Our target is a DUF4365 domain-containing protein from Pseudomonadota: MDLAQQKEQFSVAYIKAIAAQAGLNNAHPSVDDDSIDLELIGKDFKGILRNPKIELQLKCTSRDLLNGNVIKFPLSLKNYNDLRGDNVLCPRYLAVLVIPENVQDWVEYKDEELILRNSCYWVSIRNHPKTYNKTKVTVDIPLKQRLTKETLVELMTLASKGEYL

Our starting binder is a nanobody: QVQLAESGGGLVQAGGSLRLSCAASGRISDYKAMGWFRQAPGKERDFVAGIEISDDSTYYADSVKGRFTITRDNYKNTLYLQMDSLKPEDTAVYYCKGLAFLPGGRGLKSVWGQGTLVTVSS

A model of the two together, with the target as the first chain:
């Protein structure tokens, strides 16, 4: 498994840990046509959709992309166009896991703790404008939008009510 | 074009019953899900009850479970909310909401009704 594949698997594992804490199920699309890496599935939510879904594009970076209170993330044109549309059956979000540069630092083992480093941040680019860029679009991911159990439950609750960010 | 219209609100005494109706301009089968929300004065709009159209699965807020029943009538294209054992805290404007499939079935459109006032007096 090369480094890029390791980053992909680590980001999936990171999100699955948080989703498990939130009581959310998950699924992987068998065909990667829509820039979706992971679906999170709620159960028995109090909304008009009993089992709401949200869809995530996962990215993982060891680069320092911080500029003030936002991460300036270079997103591929394909991912940008797939995530900005509002003609979708589920809400879609970009999630970026920030990791240490050295693979050995991704997981720290302590006596009674396992620490996954560092933090994951999310953004919606729903209804963001069409771009004339040829290959990549820089998107701003606010540091205040940290992906946690609480924020996953909040996003899932909105999905259950038919409210998308 | 999809539109929702509520009716059946009014004044009722505590312990009484009321049935709200939500008429859909299209077919109910064109919706993924429908439901009722309510907004009391000075408060945010809260979920009351929902139904998934494909299998009639129903869901209720804890505050109304056992007292309210959501149903639908495909021939009349109408969603109902039967409200029994009404309490003063049920006083609110009740809104019908739907998630309608866009043409081609690749997306959803959120649709709200205009609301109907329910007042429960002691």
């Amino acid at each position: 498994m090369d480094l890029a594949q390791q980053k992909e698997q680590f980001s999936v594992a990171y999100i699955k840990a948080i989703a498990a804490q939130a009581g959310l199920n998950n699924a992987h699309p068998s065909v990667d046509d829509d820039s979706i890496d992971l679906e999170l599935i709620g159960k028995d939510f109090k909304g008009i959709l009993r089992n709401p879904k949200i869809e995530l594009q996962l990215k993982c970076t060891s680069r320092d992309l911080l500029n003030g209170n936002v991460i300036k993330f270079p997103l591929s044109l394909k991912n940008y166009n797939d995530l900005r549309g509002d003609n979708v059956l589920c809400p879609r979000y970009l999630a970026v896991l920030v990791i240490p540069e050295n693979v050995q630092d991704w997981v720290e083992y302590k006596d009674e703790e396992l620490i996954l480093r560092n933090s994951c941040y999310w953004v919606s680019i729903r209804n963001h404008p069409k771009t004339y860029n040829k290959t990549k679009v820089t998107v701003d991911i606010p540091l205040k939008q940290r992906l946690t159990k609480e924020t996953l439950v909040e996003l899932m609750t909105l999905a259950s009510k038919g409210e998308y960010l | 074009q999809v539109q929702l219209a509520e009716s059946g609100g009014g004044l009722v005494q505590a312990g009484g019953s009321l049935r709200l109706s939500c008429a859909a301009s299209g077919r109910i089968s064109d919706y993924k899900a429908m439901g009722w929300f309510r907004q009391a004065p000075g408060k945010e709009r809260d979920f009351v009850a929902g139904i998934e159209i494909s299998d009639d699965s129903t869901y209720y807020a804890d505050s109304v479970k056992g007292r309210f029943t959501i149903t639908r009538d495909n021939y009349k294209n109408t969603l109902y909310l039967q409200m029994d054992s009404l309490k003063p805290e049920d006083t609110a404007v009740y809104y019908c909401k739907g998630l309608a499939f866009l043409p081609g079935g690749r997306g959803l459109k959120s649709v709200w009704g205009q609301g109907t006032l329910v007042t429960v007096s002691s």

The site is mostly loops, in three stretches of the target: around I48 and L49, around N87 and L89, and around G162, next to the helical K161. The nanobody meets the first with all three CDRs and its framework, the second with CDR3, and the third with CDR3 and framework F37. We number each chain sequentially, without an antibody scheme. Every structure and every effect on binding here is computed, not measured.

We begin with Y59R and L108I, and predicted binding improves. In CDR2, Y59 rests against target R50. Arginine keeps that contact despite the like charge and adds a hydrogen bond to the backbone of target G47. In CDR3, isoleucine at 108 stays against target L89 and gains a backbone-to-backbone hydrogen bond with V88. Either new bond could help, and both mutations enter the parent sequence, the best design so far, on which we build.

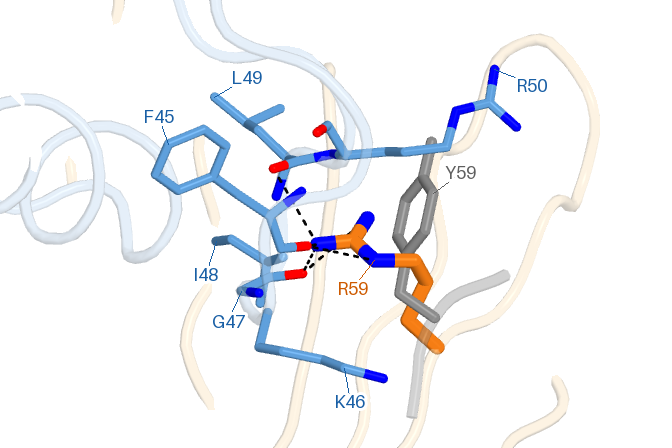
Y59R beside target F45 through R50, with the old side chain gray, the new one orange and target residues blue. Only one of the repeated predictions is pictured each time, with dashes for its possible hydrogen bonds; the text counts only contacts that most of the models share.

With A33N and S110N, the modelled interface is far less stable. A33 in CDR1 lies against target I48, while S110 in CDR3 only grazes G162. A larger, polar group may suit the hydrophobic I48 poorly, but this candidate cannot be placed reliably on the target, so that remains a guess.

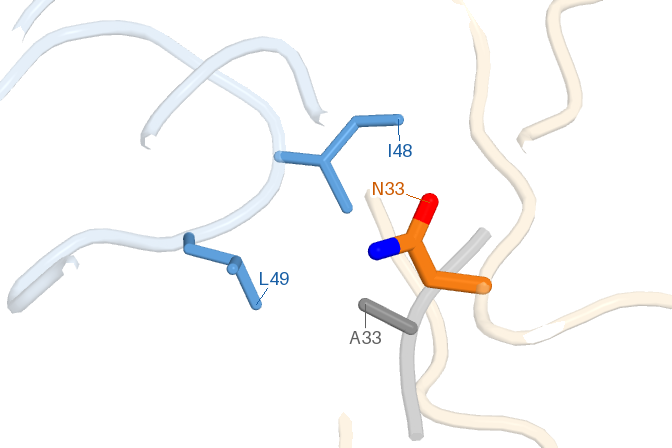
A33N with target I48 and L49.

For G107Y with I108F, the computed verdict is detrimental. Tyrosine lies against target N87, V88 and L89, which glycine hardly reaches. Phenylalanine still meets L89, but the backbone bond to V88 disappears. Extra aromatic surface in CDR3 apparently does not make up for that pairing.

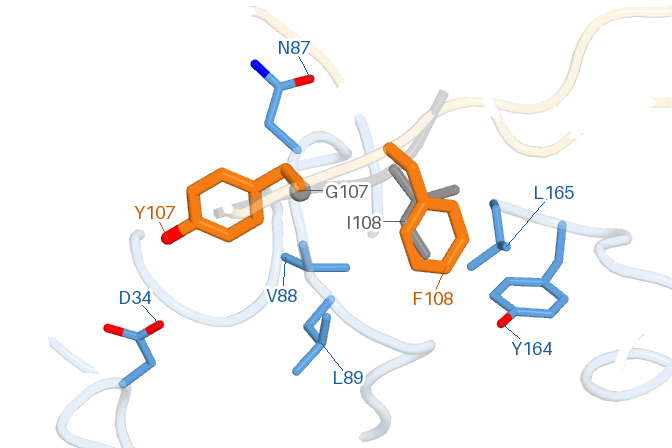
G107Y and I108F near target N87, V88, L89 and Y164.

After L102R and S110P, we expect a gain in affinity over the parent sequence. L102 in CDR3 simply touches target N87. Arginine keeps this and reaches D86, forming a salt bridge and a hydrogen bond to its backbone, which plausibly outweigh the nearby positive charge of target R126. Proline, like serine, only brushes G162. Elsewhere, binder I108 gains contact with target Y164, and binder A33 eases away from I48. We carry both mutations forward.

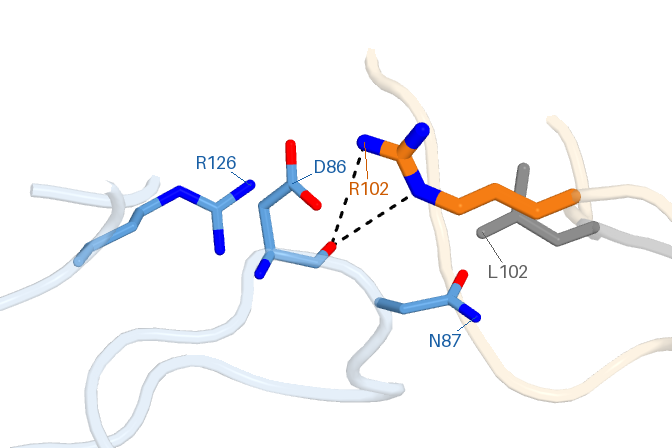
L102R with target D86, N87 and R126.

K97R with I108Y: a far worse binder in the prediction. K97 in CDR3 hydrogen-bonds to the backbone of target K161 and G162, whereas arginine holds only G162. Tyrosine at 108 loses the V88 bond and scarcely meets L89 or Y164. Binder A33 regains target I48, but two CDR3 anchors are disturbed.

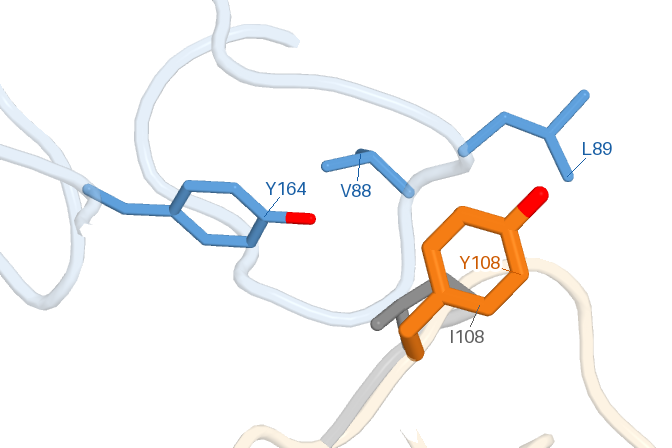
I108Y with target V88, L89 and Y164.

According to the structural model, R59Y with I108L sharply decreases binding. In the parent sequence, R59 now bonds to the backbone of target F45; tyrosine lies against G47 and R50 without that bond. Leucine keeps the V88 bond and the L89 contact but loses Y164. Either loss may matter.

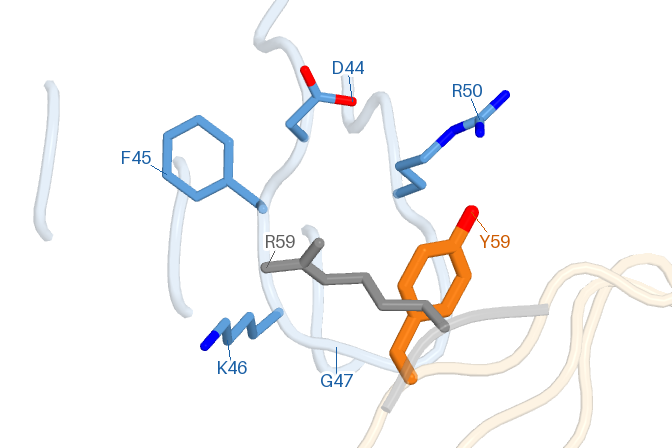
R59Y near target F45, G47 and R50.

Next come K32R and R102K, and predicted binding worsens greatly. In CDR1, arginine keeps the contact with target L49 and adds a bond to the L89 backbone. Lysine at 102 retains the salt bridge and hydrogen bond with D86 and bonds to N87, though it fits less closely against D86. These contacts do not explain so large a drop.

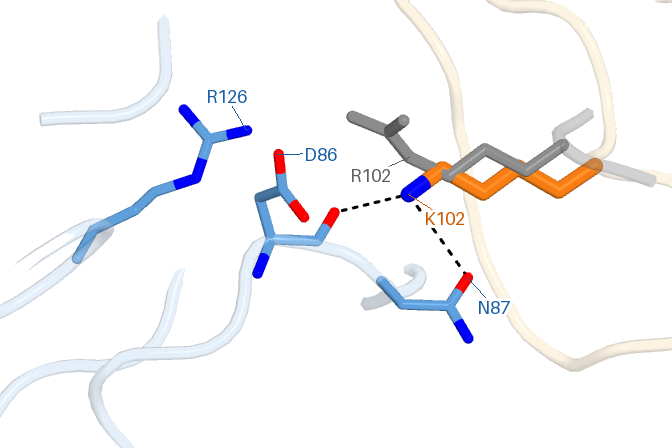
R102K with target D86, N87 and R126.

The modelled interface after A33V and R59M is much less stable. Valine presses on target I48 and L49, which alanine only skims, and methionine keeps R50 but gives up the F45 bond. Binder E52 also loses its hold on L49 and R50, and binder K65 approaches the like charge of target K46. Added bulk at 33 or the missing donor at 59 may shift this loop.

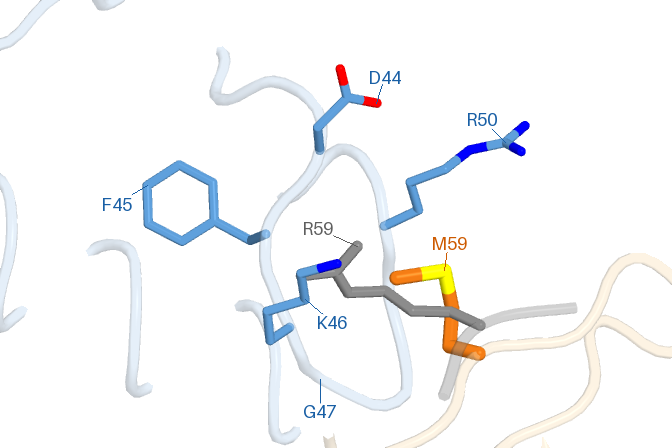
R59M near target F45, K46 and R50.

For R59Y with R102L, the computed verdict is strongly detrimental. These starting residues still touch target R50 and N87, respectively, but the bonds to F45 and D86 are gone. Binder K97 trades its G162 bond for a salt bridge with target E163, and binder G107 bonds to N87, apparently without making up the difference.

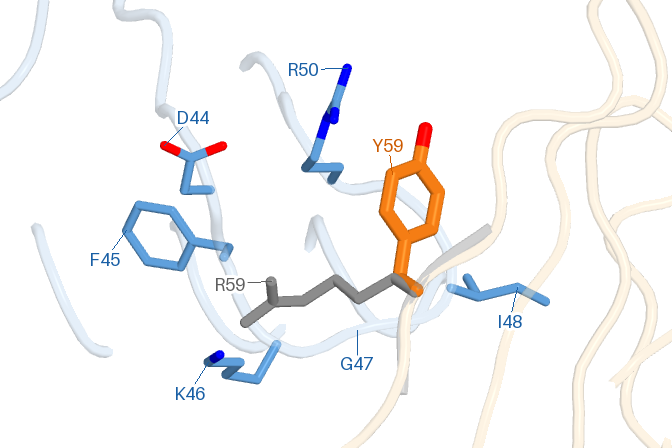
R59Y near target F45, G47, I48 and R50.

After L99I and G107N, we expect a large loss in affinity. L99 in CDR3 spans target I48, L49 and G162, while G107 sits lightly beside N87 through L89. No dependable complex emerges. Branching near the backbone at 99, or losing glycine's flexibility, might distort CDR3.

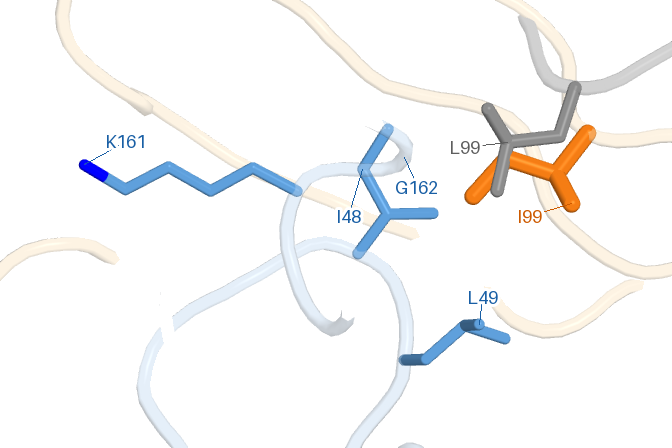
L99I with target I48, L49, K161 and G162.

R102Q with P110H: a much weaker predicted binder. Glutamine lacks the charge that pairs with target D86, and histidine replaces a proline that hardly touches G162 but may stiffen CDR3. The candidate's placement is too uncertain to show which matters.

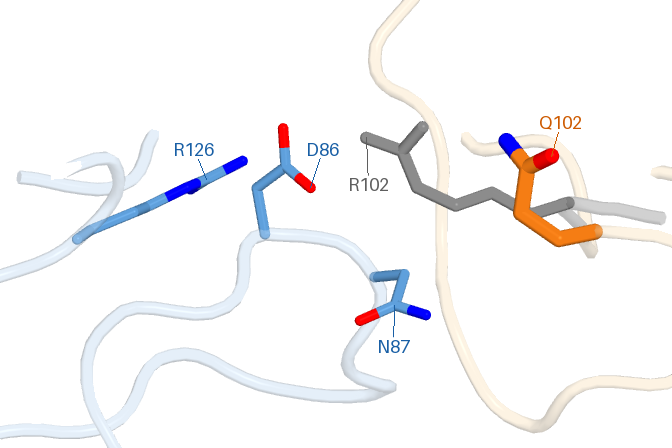
R102Q with target D86, N87 and R126.

In the model, K32Y with G35L greatly decreases binding. K32 lies against target L49, and G35, also in CDR1, just reaches I48. Larger side chains could crowd this hydrophobic pair or disturb the nanobody's fold, but we have no trustworthy new contacts to inspect.

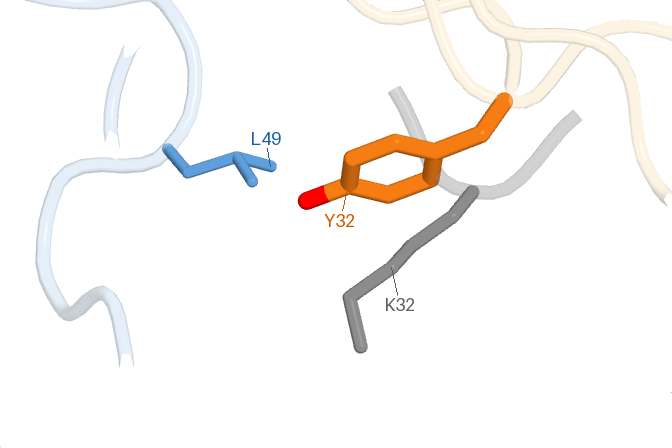
K32Y with target L49.

We turn to I53W and R59N, and predicted binding improves. Asparagine still touches target R50, removes the like-charge pairing, and hydrogen-bonds to the backbone of both F45 and G47. A short, neutral amide seems well suited to this loop. Binder G107 also gains a backbone bond to target N87. Neither residue at 53 in CDR2 makes steady target contact, though tryptophan could act indirectly. Both mutations join the parent sequence.

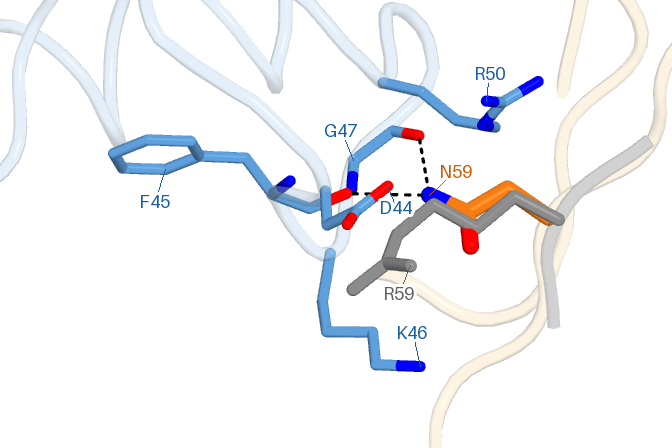
R59N near target F45, G47 and R50.

With E52M and R102T, the modelled interface is about as stable as before. Methionine in CDR2 keeps target L49 but loses the bond to the R50 backbone. Threonine gives up D86, bonds to N87 and no longer puts a positive charge near R126. These changes may offset one another, so the D86 salt bridge appears dispensable here. The parent sequence stays as it is.

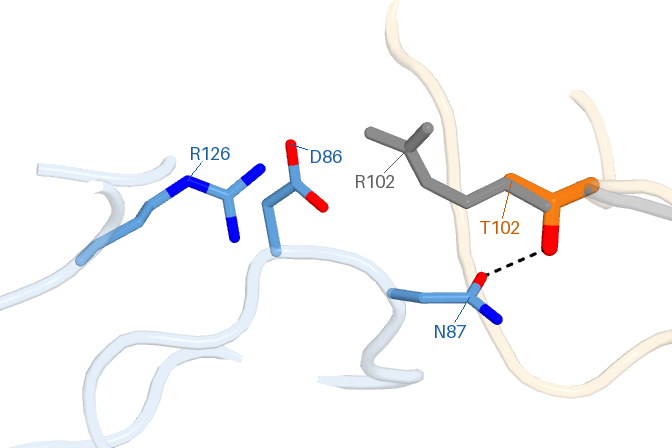
R102T with target D86, N87 and R126.

For L99F with I108V, the computed verdict is severely detrimental. L99 fits against target L49 and G162, and I108 against L89 and Y164. With one enlarged and the other shortened, no reliable binding arrangement is found, which suggests that shape matters as well as hydrophobicity.

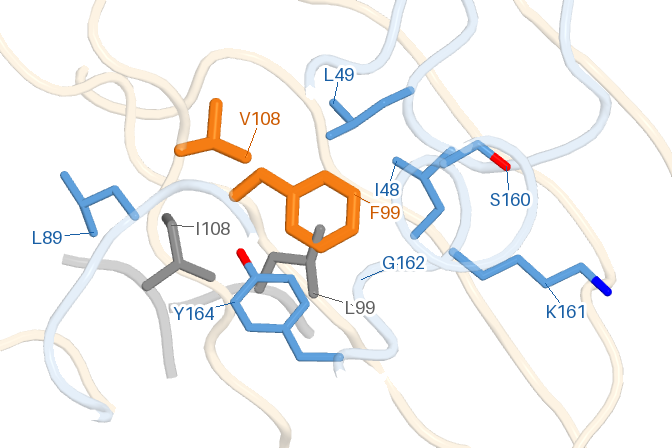
L99F and I108V near target L49, L89, G162 and Y164.

After R102N and G107V, we expect affinity to fall steeply. Asparagine makes no steady contact where arginine engages target D86 and N87. Valine touches N87 but lacks glycine's backbone bond to it. Binder I108 and P110 both lose target Y164, hinting at a wider shift of CDR3.

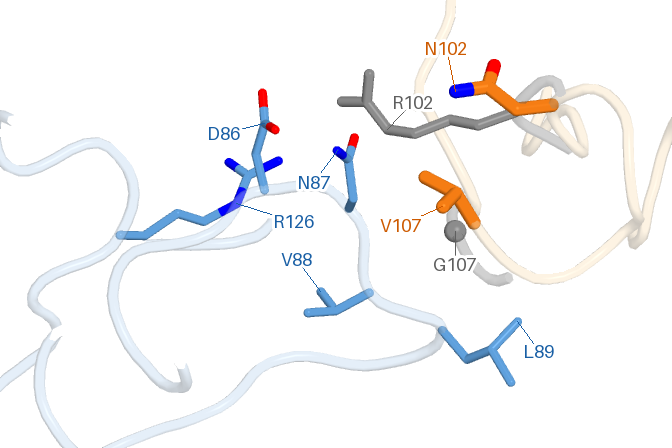
R102N and G107V near target D86 through L89 and R126.

The best design therefore carries I53W, Y59N, L102R, L108I and S110P, and its predicted binding is far better than at the start, with a confidently modelled interface: QVQLAESGGGLVQAGGSLRLSCAASGRISDYKAMGWFRQAPGKERDFVAGIEWSDDSTNYADSVKGRFTITRDNYKNTLYLQMDSLKPEDTAVYYCKGLAFRPGGRGIKPVWGQGTLVTVSS

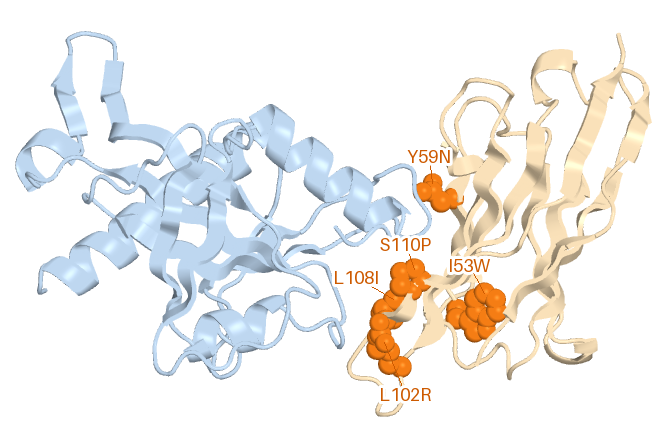
The final complex, with the target pale blue, the binder pale orange and side chains that differ from the start as orange spheres.

So what does this target want? Because the mutations come in pairs, preferences at single positions are inferences. Along target F45 through R50, the predictions favor a side chain at binder 59 that bonds to backbone, with neutral asparagine in the best design. Binder F37, F47, K32 and L99 cover the hydrophobic I48 and L49. Binder K97 holds the backbone of target K161 and G162, while framework D46 and D62 pair with target K161 and K46, respectively.

Along target D86 through L89, the predictions favor glycine at binder 107 and isoleucine at 108, which bonds to V88 through its backbone and joins P110 against target Y164. Arginine at 102 suits D86, although threonine does about as well alongside E52M. They disfavor candidates that enlarge binder 32, 33, 35 or 107, put an aromatic ring at 108, or replace K97 or L99. On these loops, hydrogen bonds to backbone and closely fitted aliphatic side chains appear to count for more than added bulk.